Engineer: This site mixes acidic side chains with exposed aromatic and aliphatic ones, largely on loops, so a binder has to bury greasy surface without stranding a charge. The target is the low molecular weight protein arginine phosphatase from Syntrophoarchaeum, and the binder is a 63-residue minibinder.

Target sequence: MSGKMIVFVCYGNMCRSPMAEGILRSRVDGDIRVLSAGIGAVDGGAHPYAIKAMEELGIDITDHRRRPLERWMVEEASYIFALDEYVYDVLASEFNLSSRLHTLKGFAYGVDEPLGVFDPYGEGLDAFRACRDEIAELIEKAIERGLLDQAVQAHSMQKQH

Starting binder: MIEDLTLEEIIKEIYEKFIDYLEFIAENSSSLDDWSEEELPPFLKRSFYYFAWKYLRRLLRKR

Predicted starting complex, target first:
Amino acid sequence: MSGKMIVFVCYGNMCRSPMAEGILRSRVDGDIRVLSAGIGAVDGGAHPYAIKAMEELGIDITDHRRRPLERWMVEEASYIFALDEYVYDVLASEFNLSSRLHTLKGFAYGVDEPLGVFDPYGEGLDAFRACRDEIAELIEKAIERGLLDQAVQAHSMQKQH
Amino acid sequence: MIEDLTLEEIIKEIYEKFIDYLEFIAENSSSLDDWSEEELPPFLKRSFYYFAWKYLRRLLRKR
């Protein structure tokens, strides 16, 4: 509970945000918590094609459970990454998130405009693979732009000194 | 692109994708069948708006 938390949010918490969660979680250690949620989620697991696409990278998401974005996540998150513009607009209208809310793609490119990642649902396994690869690239760019440095340090390090 | 499809064709494609999604969720969720009359309409409305947004924007941007 003392570390930074990063939450990925897509519509169903079935395709894009579980893959984003798995990818970033595979890149972090220690106190960084990585979660995902959906604004229209119902119970269930990740899409079979998301599971397959992630398995091809050696990342196991078979235990993923779809869940709604909850108030405690909003309150505790250092960053909330909407996977597309629609989710971004819904979150911005429902919560007072200000500078913590981004689209993943907008953050990775360093722009304020909410840019979306294509939702691969209904498009076949190759669309999931392409989506996975885009998300992996965006997460790499986000890390290069300081995702892991800024959220961990901004407040608590200064208070100790 | 959008000019090659009638409005009716666009709406039909959105509806079919939306129905396919609802069927997938129903087969892969344990709780959806237990939803009350008060829970289901807001879920359906929200889901339909998302799918309409998703597929209309895709058709307008061209594949």
């Amino acid at each position: 509970m003392s570390g930074k938390m990063i939450v990925f949010v897509c519509y169903g918490n079935m395709c894009r945000s579980p893959m984003a969660e798995g990818i970033l979680r595979s890149r972090v250690d220690g106190d960084i918590r990585v979660l995902s949620a959906g604004i229209g989620a119902v119970d269930g697991g990740a899409h079979p094609y998301a599971i397959k696409a992630m398995e091809e990278l050696g990342i196991d998401i078979t235990d993923h459970r779809r869940r709604p974005l909850e108030r405690w996540m909003v309150e505790e998150a250092s960053y909330i990454f909407a996977l597309d513009e629609y989710v971004y607009d819904v979150l911005a209208s429902e919560f007072n998130l200000s500078s913590r809310l981004h689209t993943l793609k907008g953050f990775a490119y360093g722009v304020d405009e909410p840019l979306g990642v294509f939702d691969p649902y209904g498009e076949g396994l190759d669309a999931f693979r392409a989506c996975r690869d885009e998300i992996a690239e965006l997460i790499e760019k986000a890390i290069e732009r300081g995702l892991l440095d800024q959220a961990v340090q901004a407040h608590s390090m200064q208070k100790q000194h | 692109m959008i000019e090659d499809l009638t409005l009716e064709e666009i709406i039909k494609e959105i509806y079919e994708k939306f129905i396919d999604y609802l069927e997938f969720i129903a087969e892969n969720s344990s709780s959806l069948d237990d939803w009350s009359e008060e829970e289901l309409p807001p879920f359906l409305k929200r889901s339909f708006y998302y799918f309409a947004w998703k597929y209309l924007r895709r058709l307008l941007r061209k594949r």

Analyst: Every structure and outcome here comes from computation, and none is confirmed by experiment. Edits are always to the binder, and each step is compared with the reference, the best design so far.

Engineer: Any binding penalty from Lys17 to Ala, Trp35 to Phe and Ser47 to Asn?

Analyst: Yes, a large predicted penalty, with no reliable placement for the binder. Lys17 in helix 1 only grazes the target, but loop residue Trp35 covers target Val42, and Ser47 in helix 3 hydrogen-bonds to target Tyr11. A smaller ring or a bulkier polar group might upset either fit.

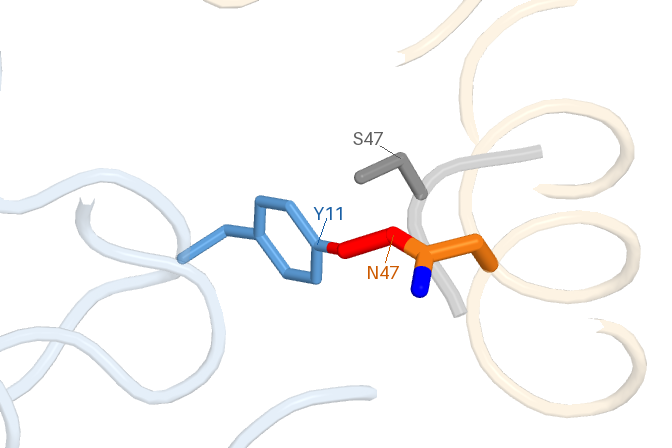
Ser47 to Asn beside target Tyr11, with the old side chain gray, the new one orange and target residues blue. Throughout, dashed lines are the polar contacts of just the one model drawn; only those that persist from model to model count as bonds in the text.

Engineer: Would Asp20 to Phe and Tyr55 to His make the binder better?

Analyst: Probably not; it looks far worse, and its position becomes uncertain. Asp20 in helix 1 hydrogen-bonds through its backbone to target Tyr121, while Tyr55 in helix 3 brushes target Glu123. Phe could keep a backbone bond, so those contacts don't explain the loss.

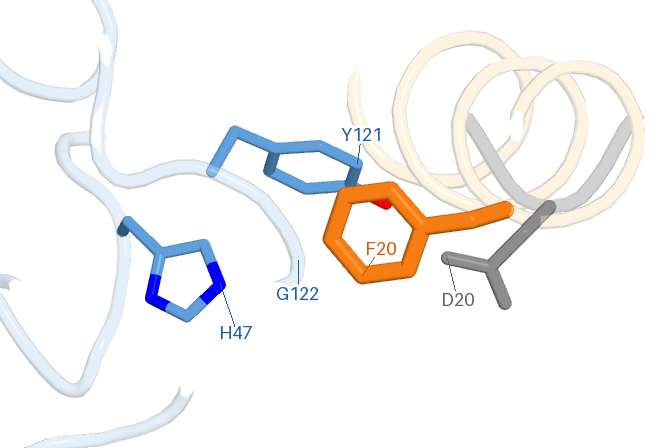
Asp20 to Phe, laid onto the earlier pose, near target His47, Tyr121 and Gly122.

Engineer: Would Phe24 to Arg and Arg58 to Lys be expected to raise or lower binding?

Analyst: Lower it sharply, most likely; no convincing complex emerges. Phe24 in helix 1 nestles among target Met14, His47, Pro48 and Tyr121, a largely nonpolar patch that seems ill suited to a charge. Lys58 in helix 3 could in principle preserve the salt bridge to target Glu123.

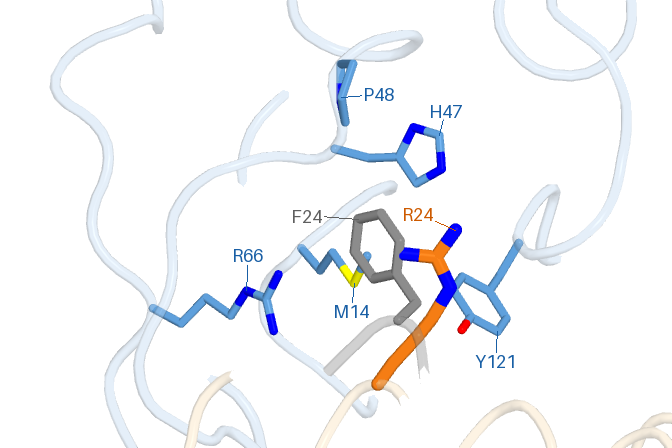
Phe24 to Arg among target Met14, His47, Pro48 and Tyr121.

Engineer: Any penalty from Asn28 to Thr and Ser31 to Gln?

Analyst: None; the prediction is a bonus, and this becomes the reference. At the end of helix 1, Thr28 hydrogen-bonds to target Arg66, where Asn used its backbone. In helix 2, Ser31 bonds only to target Asp43, whereas the longer Gln reaches that residue's backbone and lies against it and Val42. Either edit could supply the gain.

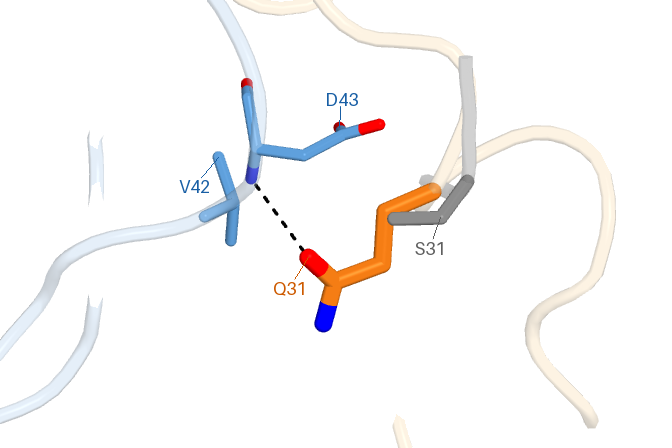
Ser31 to Gln beside target Val42 and Asp43.

Engineer: Would Phe24 to Leu, Ile25 to Leu and Arg46 to Lys improve it?

Analyst: Probably not; it looks much worse, without a dependable binding mode. Leu24 gives up the flat ring against target Met14 and Tyr121. The other edits reshape side chains resting on target Val42, from helix 1, and Tyr11, from helix 3. Each keeps its chemical class, which suggests that shape matters too.

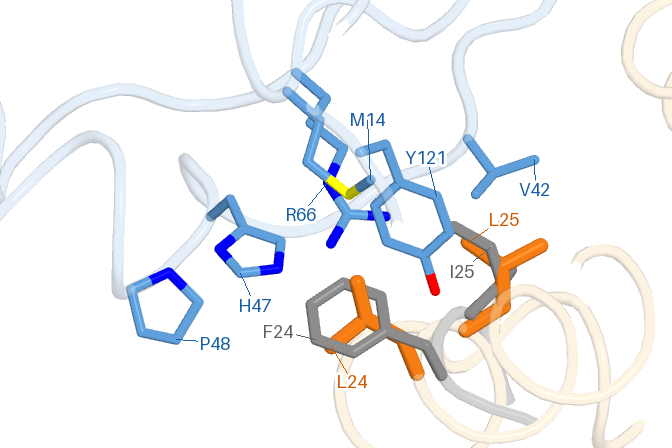
Phe24 to Leu and Ile25 to Leu near target Met14, Val42, His47 and Tyr121.

Engineer: Should Gln31 to Glu and Tyr49 to Lys raise or lower binding?

Analyst: Neither; binding would likely be unchanged, so the reference stays. Glu31 keeps the backbone-mediated bonds with target Asp43, but leaves Val42 and brings two negative charges together, apparently at little net cost. Position 49 in helix 3 only skims target Tyr86 with either side chain.

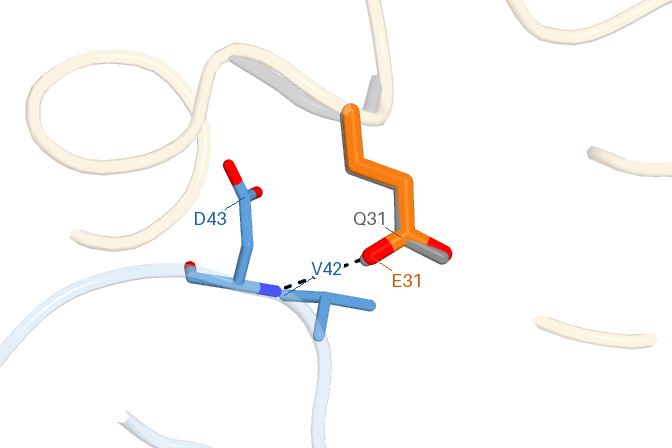
Gln31 to Glu beside target Val42 and Asp43.

Engineer: Any penalty from Ser30 to Glu and Arg58 to Lys?

Analyst: None predicted, and no bonus either, so neither is kept. In helix 2, Glu30 loses serine's side-chain bond to target Asp43 and sets a like charge nearby, though its backbone bond survives. Lys58 retains the salt bridge to target Glu123, which points toward Arg24 as the earlier problem.

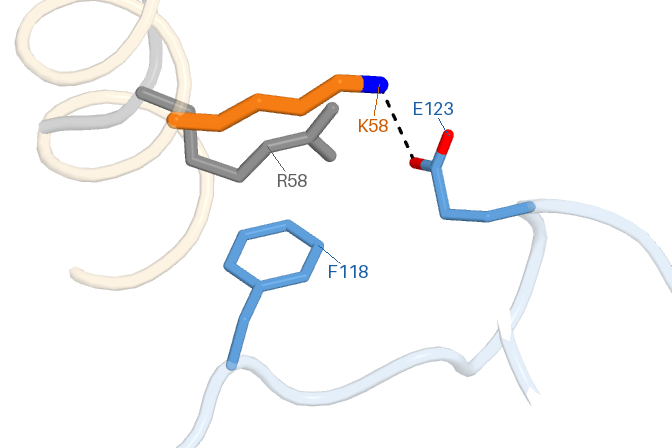
Arg58 to Lys near target Phe118 and Glu123.

Engineer: Would Phe24 to Trp, Arg46 to Tyr and Tyr50 to Phe make it better?

Analyst: Probably not; it looks far worse, and the docking is unresolved. Tyr50 in helix 3 lies against target Tyr11 and Tyr86 and hydrogen-bonds to Arg16 and Asp119, using a hydroxyl that Phe lacks. Trp24 might also crowd its patch, and Tyr46 changes the contact with target Tyr11.

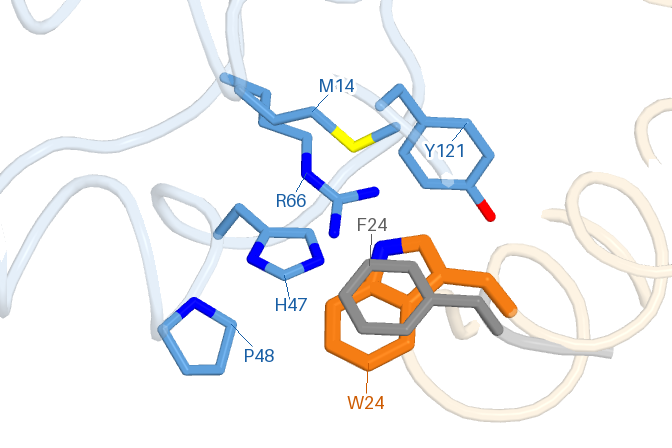
Phe24 to Trp among target Met14, His47, Pro48 and Tyr121.

Engineer: Would you expect Phe43 to Ser and Tyr55 to Phe to raise or lower binding?

Analyst: Lower it a great deal, most likely. Phe43 in helix 3 covers target Val42, while the small Ser touches Gly40 and bonds through its backbone to Tyr11 instead. In this reference, Tyr55 hydrogen-bonds to the backbone of target Tyr121, and Phe55 has no lasting contact. Lost burial and the missing hydroxyl are both plausible causes.

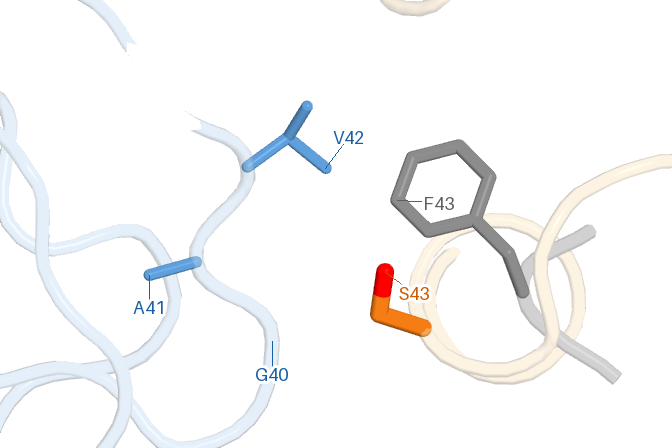
Phe43 to Ser near target Gly40, Ala41 and Val42.

Engineer: Any penalty from Ser30 to Tyr and Lys54 to His?

Analyst: Yes, a predicted penalty. Tyr30 trades a side-chain hydrogen bond for packing against target Asp43, Gly44 and Arg65. Lys54 in helix 3 forms a salt bridge with target Asp119 and bonds to the backbones of Asp119 and Tyr121. The shorter, mostly neutral His merely touches Asp119, which I suspect is the greater loss.

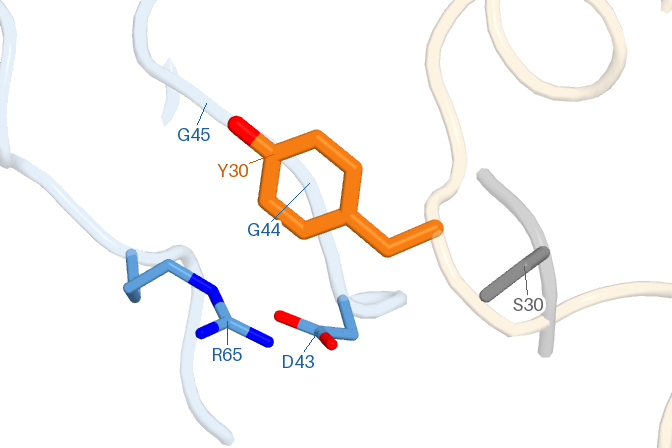
Ser30 to Tyr beside target Asp43, Gly44 and Arg65.

Engineer: Would Phe43 to Gln, Tyr50 to Trp and Lys54 to Tyr give a better binder?

Analyst: Probably not; it looks much worse, with no trustworthy arrangement of the two chains. Gln puts a polar group where Phe covers target Val42. Trp50 lacks the hydroxyl and Tyr54 the charge that engage target Asp119, so the damage could come from several places.

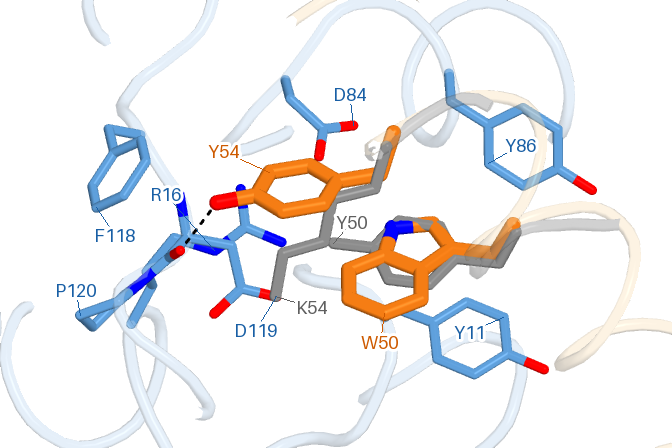
Tyr50 to Trp and Lys54 to Tyr near target Tyr11, Arg16, Tyr86 and Asp119.

Engineer: Are Phe24 to Tyr and Ser47 to Val expected to raise or lower binding?

Analyst: Raise it, most likely, and both enter the reference. Tyr24 keeps a six-membered ring against target Met14, His47 and Tyr121, though it leaves Pro48. Val47 retains the backbone bond to target Tyr11 and replaces serine's side-chain bond with nonpolar packing. That may suit Tyr11's ring, but the two edits can't be separated.

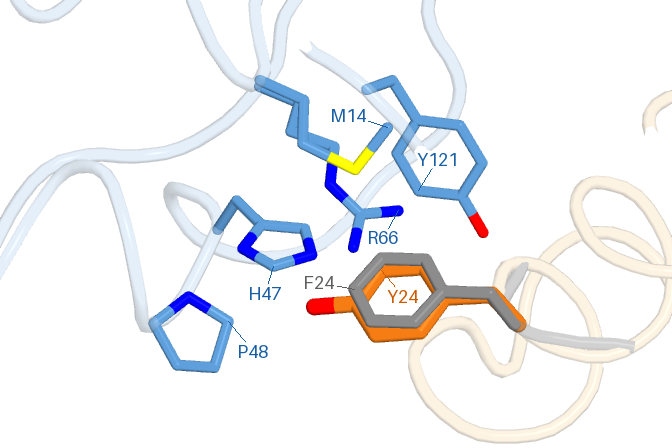
Phe24 to Tyr among target Met14, His47, Pro48 and Tyr121.

Engineer: Any penalty from Trp35 to Met, Arg57 to Lys and Arg58 to Lys?

Analyst: None; a bonus is predicted, and all three carry forward. In helix 3, Lys57 keeps the salt bridge to target Glu85 and adds packing against it, while Lys58 preserves the contacts with target Phe118 and Glu123. Met35 largely withdraws from target Val42. Lysine evidently serves these acids, but the contacts don't clearly account for the gain.

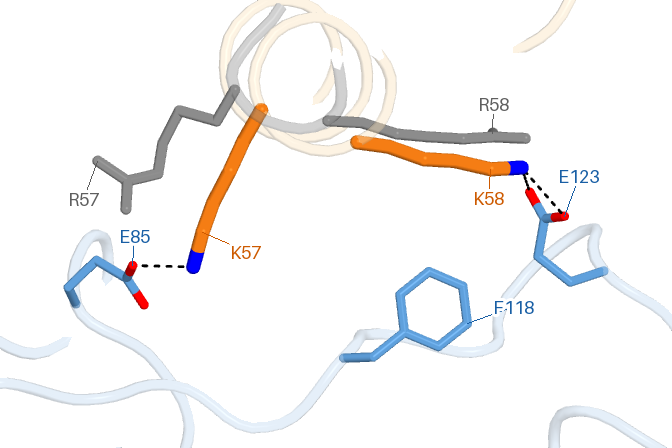
Arg57 to Lys and Arg58 to Lys near target Glu85, Phe118 and Glu123.

Engineer: Would Tyr49 to Lys and Trp53 to Pro make it better?

Analyst: Probably not; it looks far worse, and the binder finds no credible position. Trp53 spreads across target Asp84, Glu85 and Tyr86. Proline removes that broad surface and tends to kink a helix, here helix 3. Since Lys49 appears in an earlier neutral step, Pro53 is the likelier cause.

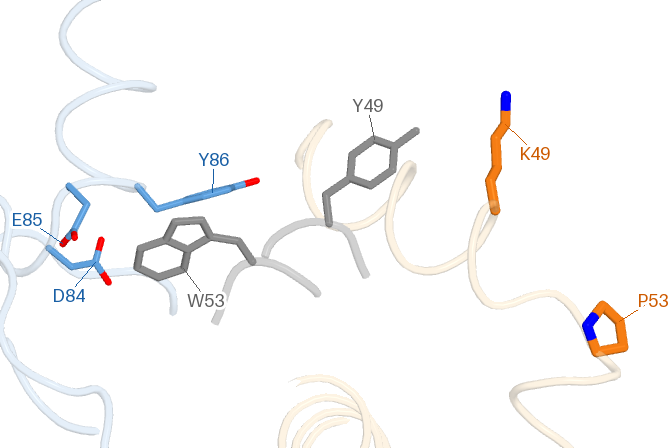
Tyr49 to Lys and Trp53 to Pro, laid onto the earlier pose, near target Asp84, Glu85 and Tyr86.

Engineer: Should Lys17 to Arg and Ser30 to Asp raise or lower binding?

Analyst: Neither; it would likely stay the same, as does the reference. Arg17 turns a glancing contact into a salt bridge with target Glu123 and a bond to the backbone of Gly122. Ser30 by now only brushes target Asp43, and Asp30 drifts clear. The new salt bridge may be too exposed to water to add much.

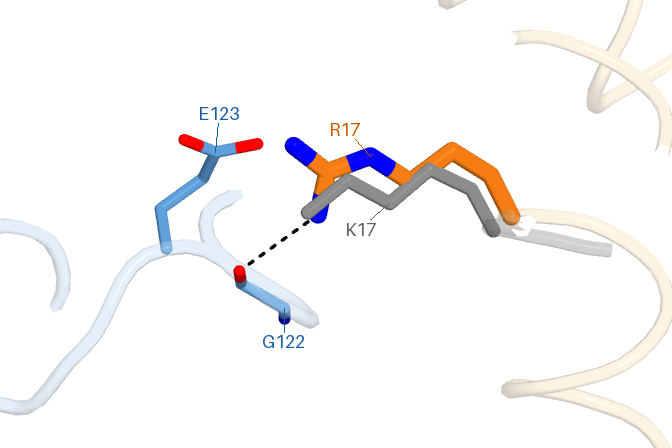
Lys17 to Arg beside target Gly122 and Glu123.

Engineer: Any penalty from Ile25 to Met, Arg46 to His and Leu59 to Ile?

Analyst: Yes, the prediction shows a penalty. Met25 extends beyond target Val42 to Met14 and Arg66. His46 keeps the backbone bond to target Tyr11, adds another hydrogen bond, and packs against Tyr11 and Ile39. Position 59 in helix 3 stays off the interface. The contacts grow, so they don't explain the decline.

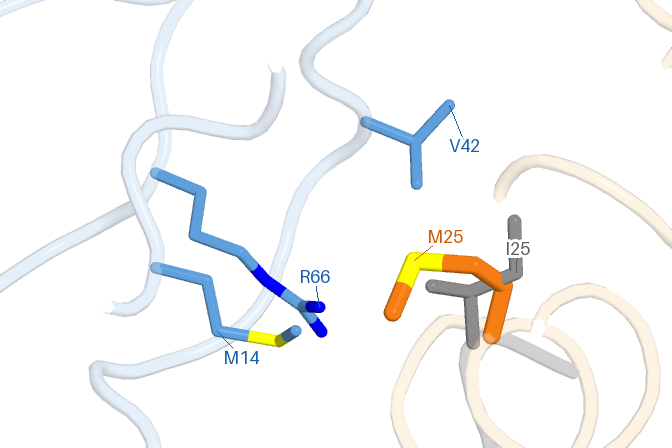
Ile25 to Met near target Met14, Val42 and Arg66.

Engineer: Would Asp20 to Pro and Thr28 to Asn improve the binder?

Analyst: Probably not; it looks much worse. Pro20 loses the hydrogen bond to target Tyr121, and the binder's Tyr24 also comes off that ring, perhaps because proline distorts helix 1. Asn28 returns to a backbone bond with target Arg66. That reverses half of an earlier gain, so it may contribute.

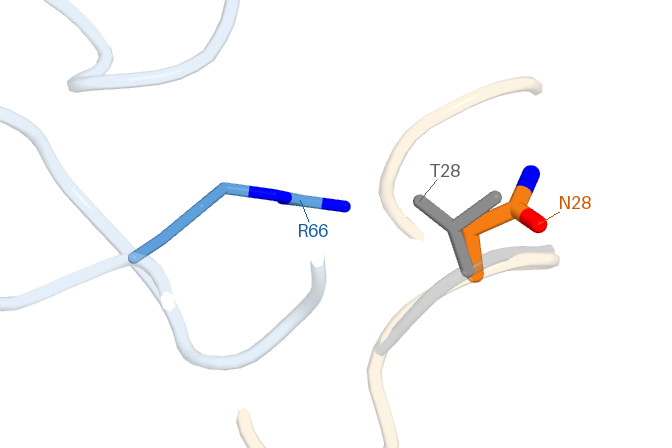
Thr28 to Asn beside target Arg66.

Engineer: Would Tyr21 to His and Tyr50 to Phe be expected to raise or lower binding?

Analyst: Lower it, most likely. In helix 1, His21 still touches target Tyr121 but loses Met14. Phe50 stays against target Tyr11 and Tyr86, yet forfeits the bonds to Arg16 and Asp119, and the binder's Lys54 loses its bond to the Asp119 backbone. The hydroxyl may organize this polar cluster, though His21 could share the blame.

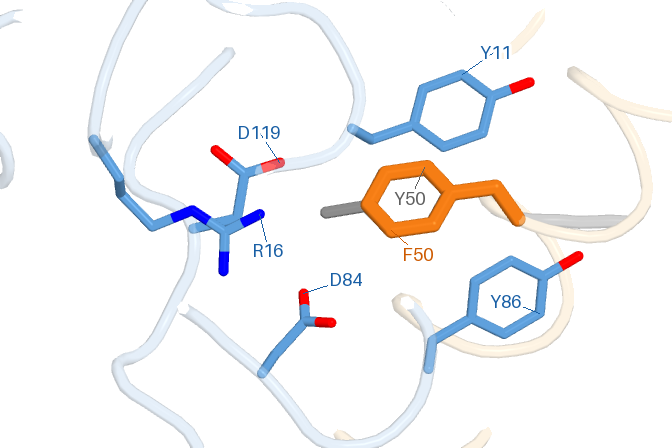
Tyr50 to Phe among target Tyr11, Arg16, Tyr86 and Asp119.

Engineer: Any penalty from Tyr24 to Phe and Tyr50 to Gly?

Analyst: Yes, a large predicted one. Phe24 keeps its neighbours and regains target Pro48. Gly50 loses both ring and hydroxyl, leaving only a faint touch on target Tyr86, and glycine also tends to destabilize helices. Because earlier references work with Phe24 in the predictions, I infer that position 50 causes most of the drop.

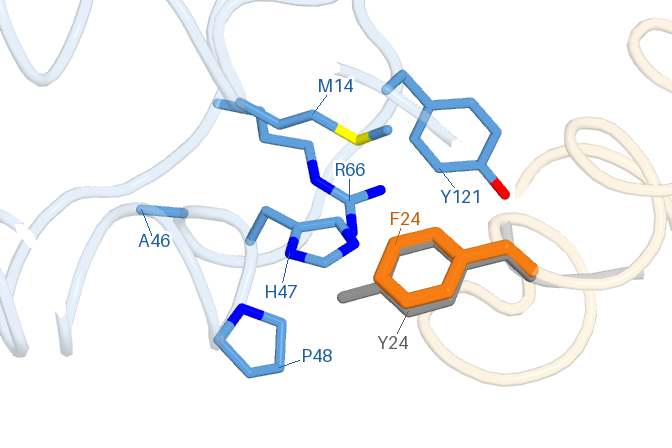
Tyr24 to Phe among target Met14, His47, Pro48 and Tyr121.

Engineer: Which design comes out best overall?

Analyst: The one carrying Phe24 to Tyr, Asn28 to Thr, Ser31 to Gln, Trp35 to Met, Ser47 to Val, Arg57 to Lys and Arg58 to Lys. It is predicted to bind far better than the start, with a confidently modelled interface.

Its sequence: MIEDLTLEEIIKEIYEKFIDYLEYIAETSSQLDDMSEEELPPFLKRVFYYFAWKYLKKLLRKR

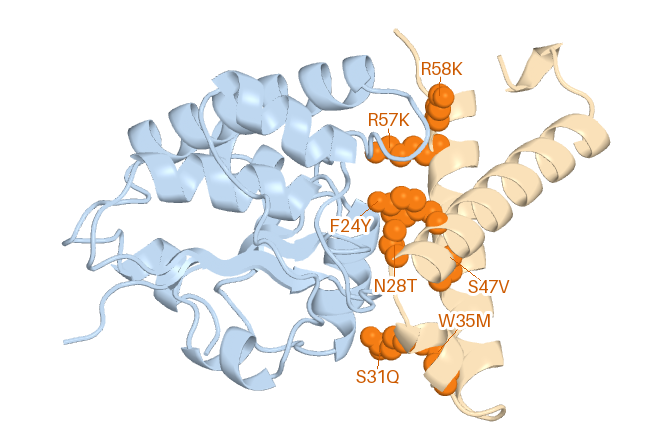
The whole final complex, with the target pale blue, the binder pale orange and side chains that differ from the start as orange spheres.

Engineer: So what does this target want from a binder?

Analyst: In helix 3, the predictions favor Tyr50, with its ring against target Tyr11 and Tyr86 and its hydroxyl reaching Arg16 and Asp119. They favor a long cation at 54 for target Asp119, lysines at 57 and 58 for Glu85 and Glu123, broad Trp53 across Asp84 to Tyr86, and compact Val47 against Tyr11.

Around target Met14 and Tyr121, they favor the binder's Tyr21 and a Tyr or Phe at 24, with Asp20 and Tyr55 supplying hydrogen bonds to Tyr121. Target Val42 takes nonpolar cover from Ile25, Leu32 and Phe43, while the binder's neutral polar Thr28, Ser29 and Gln31 bond to target Arg66 and Asp43.

Since the edits come in groups, individual roles remain inferences. With that caveat, the predictions argue against proline within these helices, replacing Tyr50 or Lys54, polar residues at 43, and charged, aliphatic or oversized residues at 24. They also give no reason to count on extra contacts alone.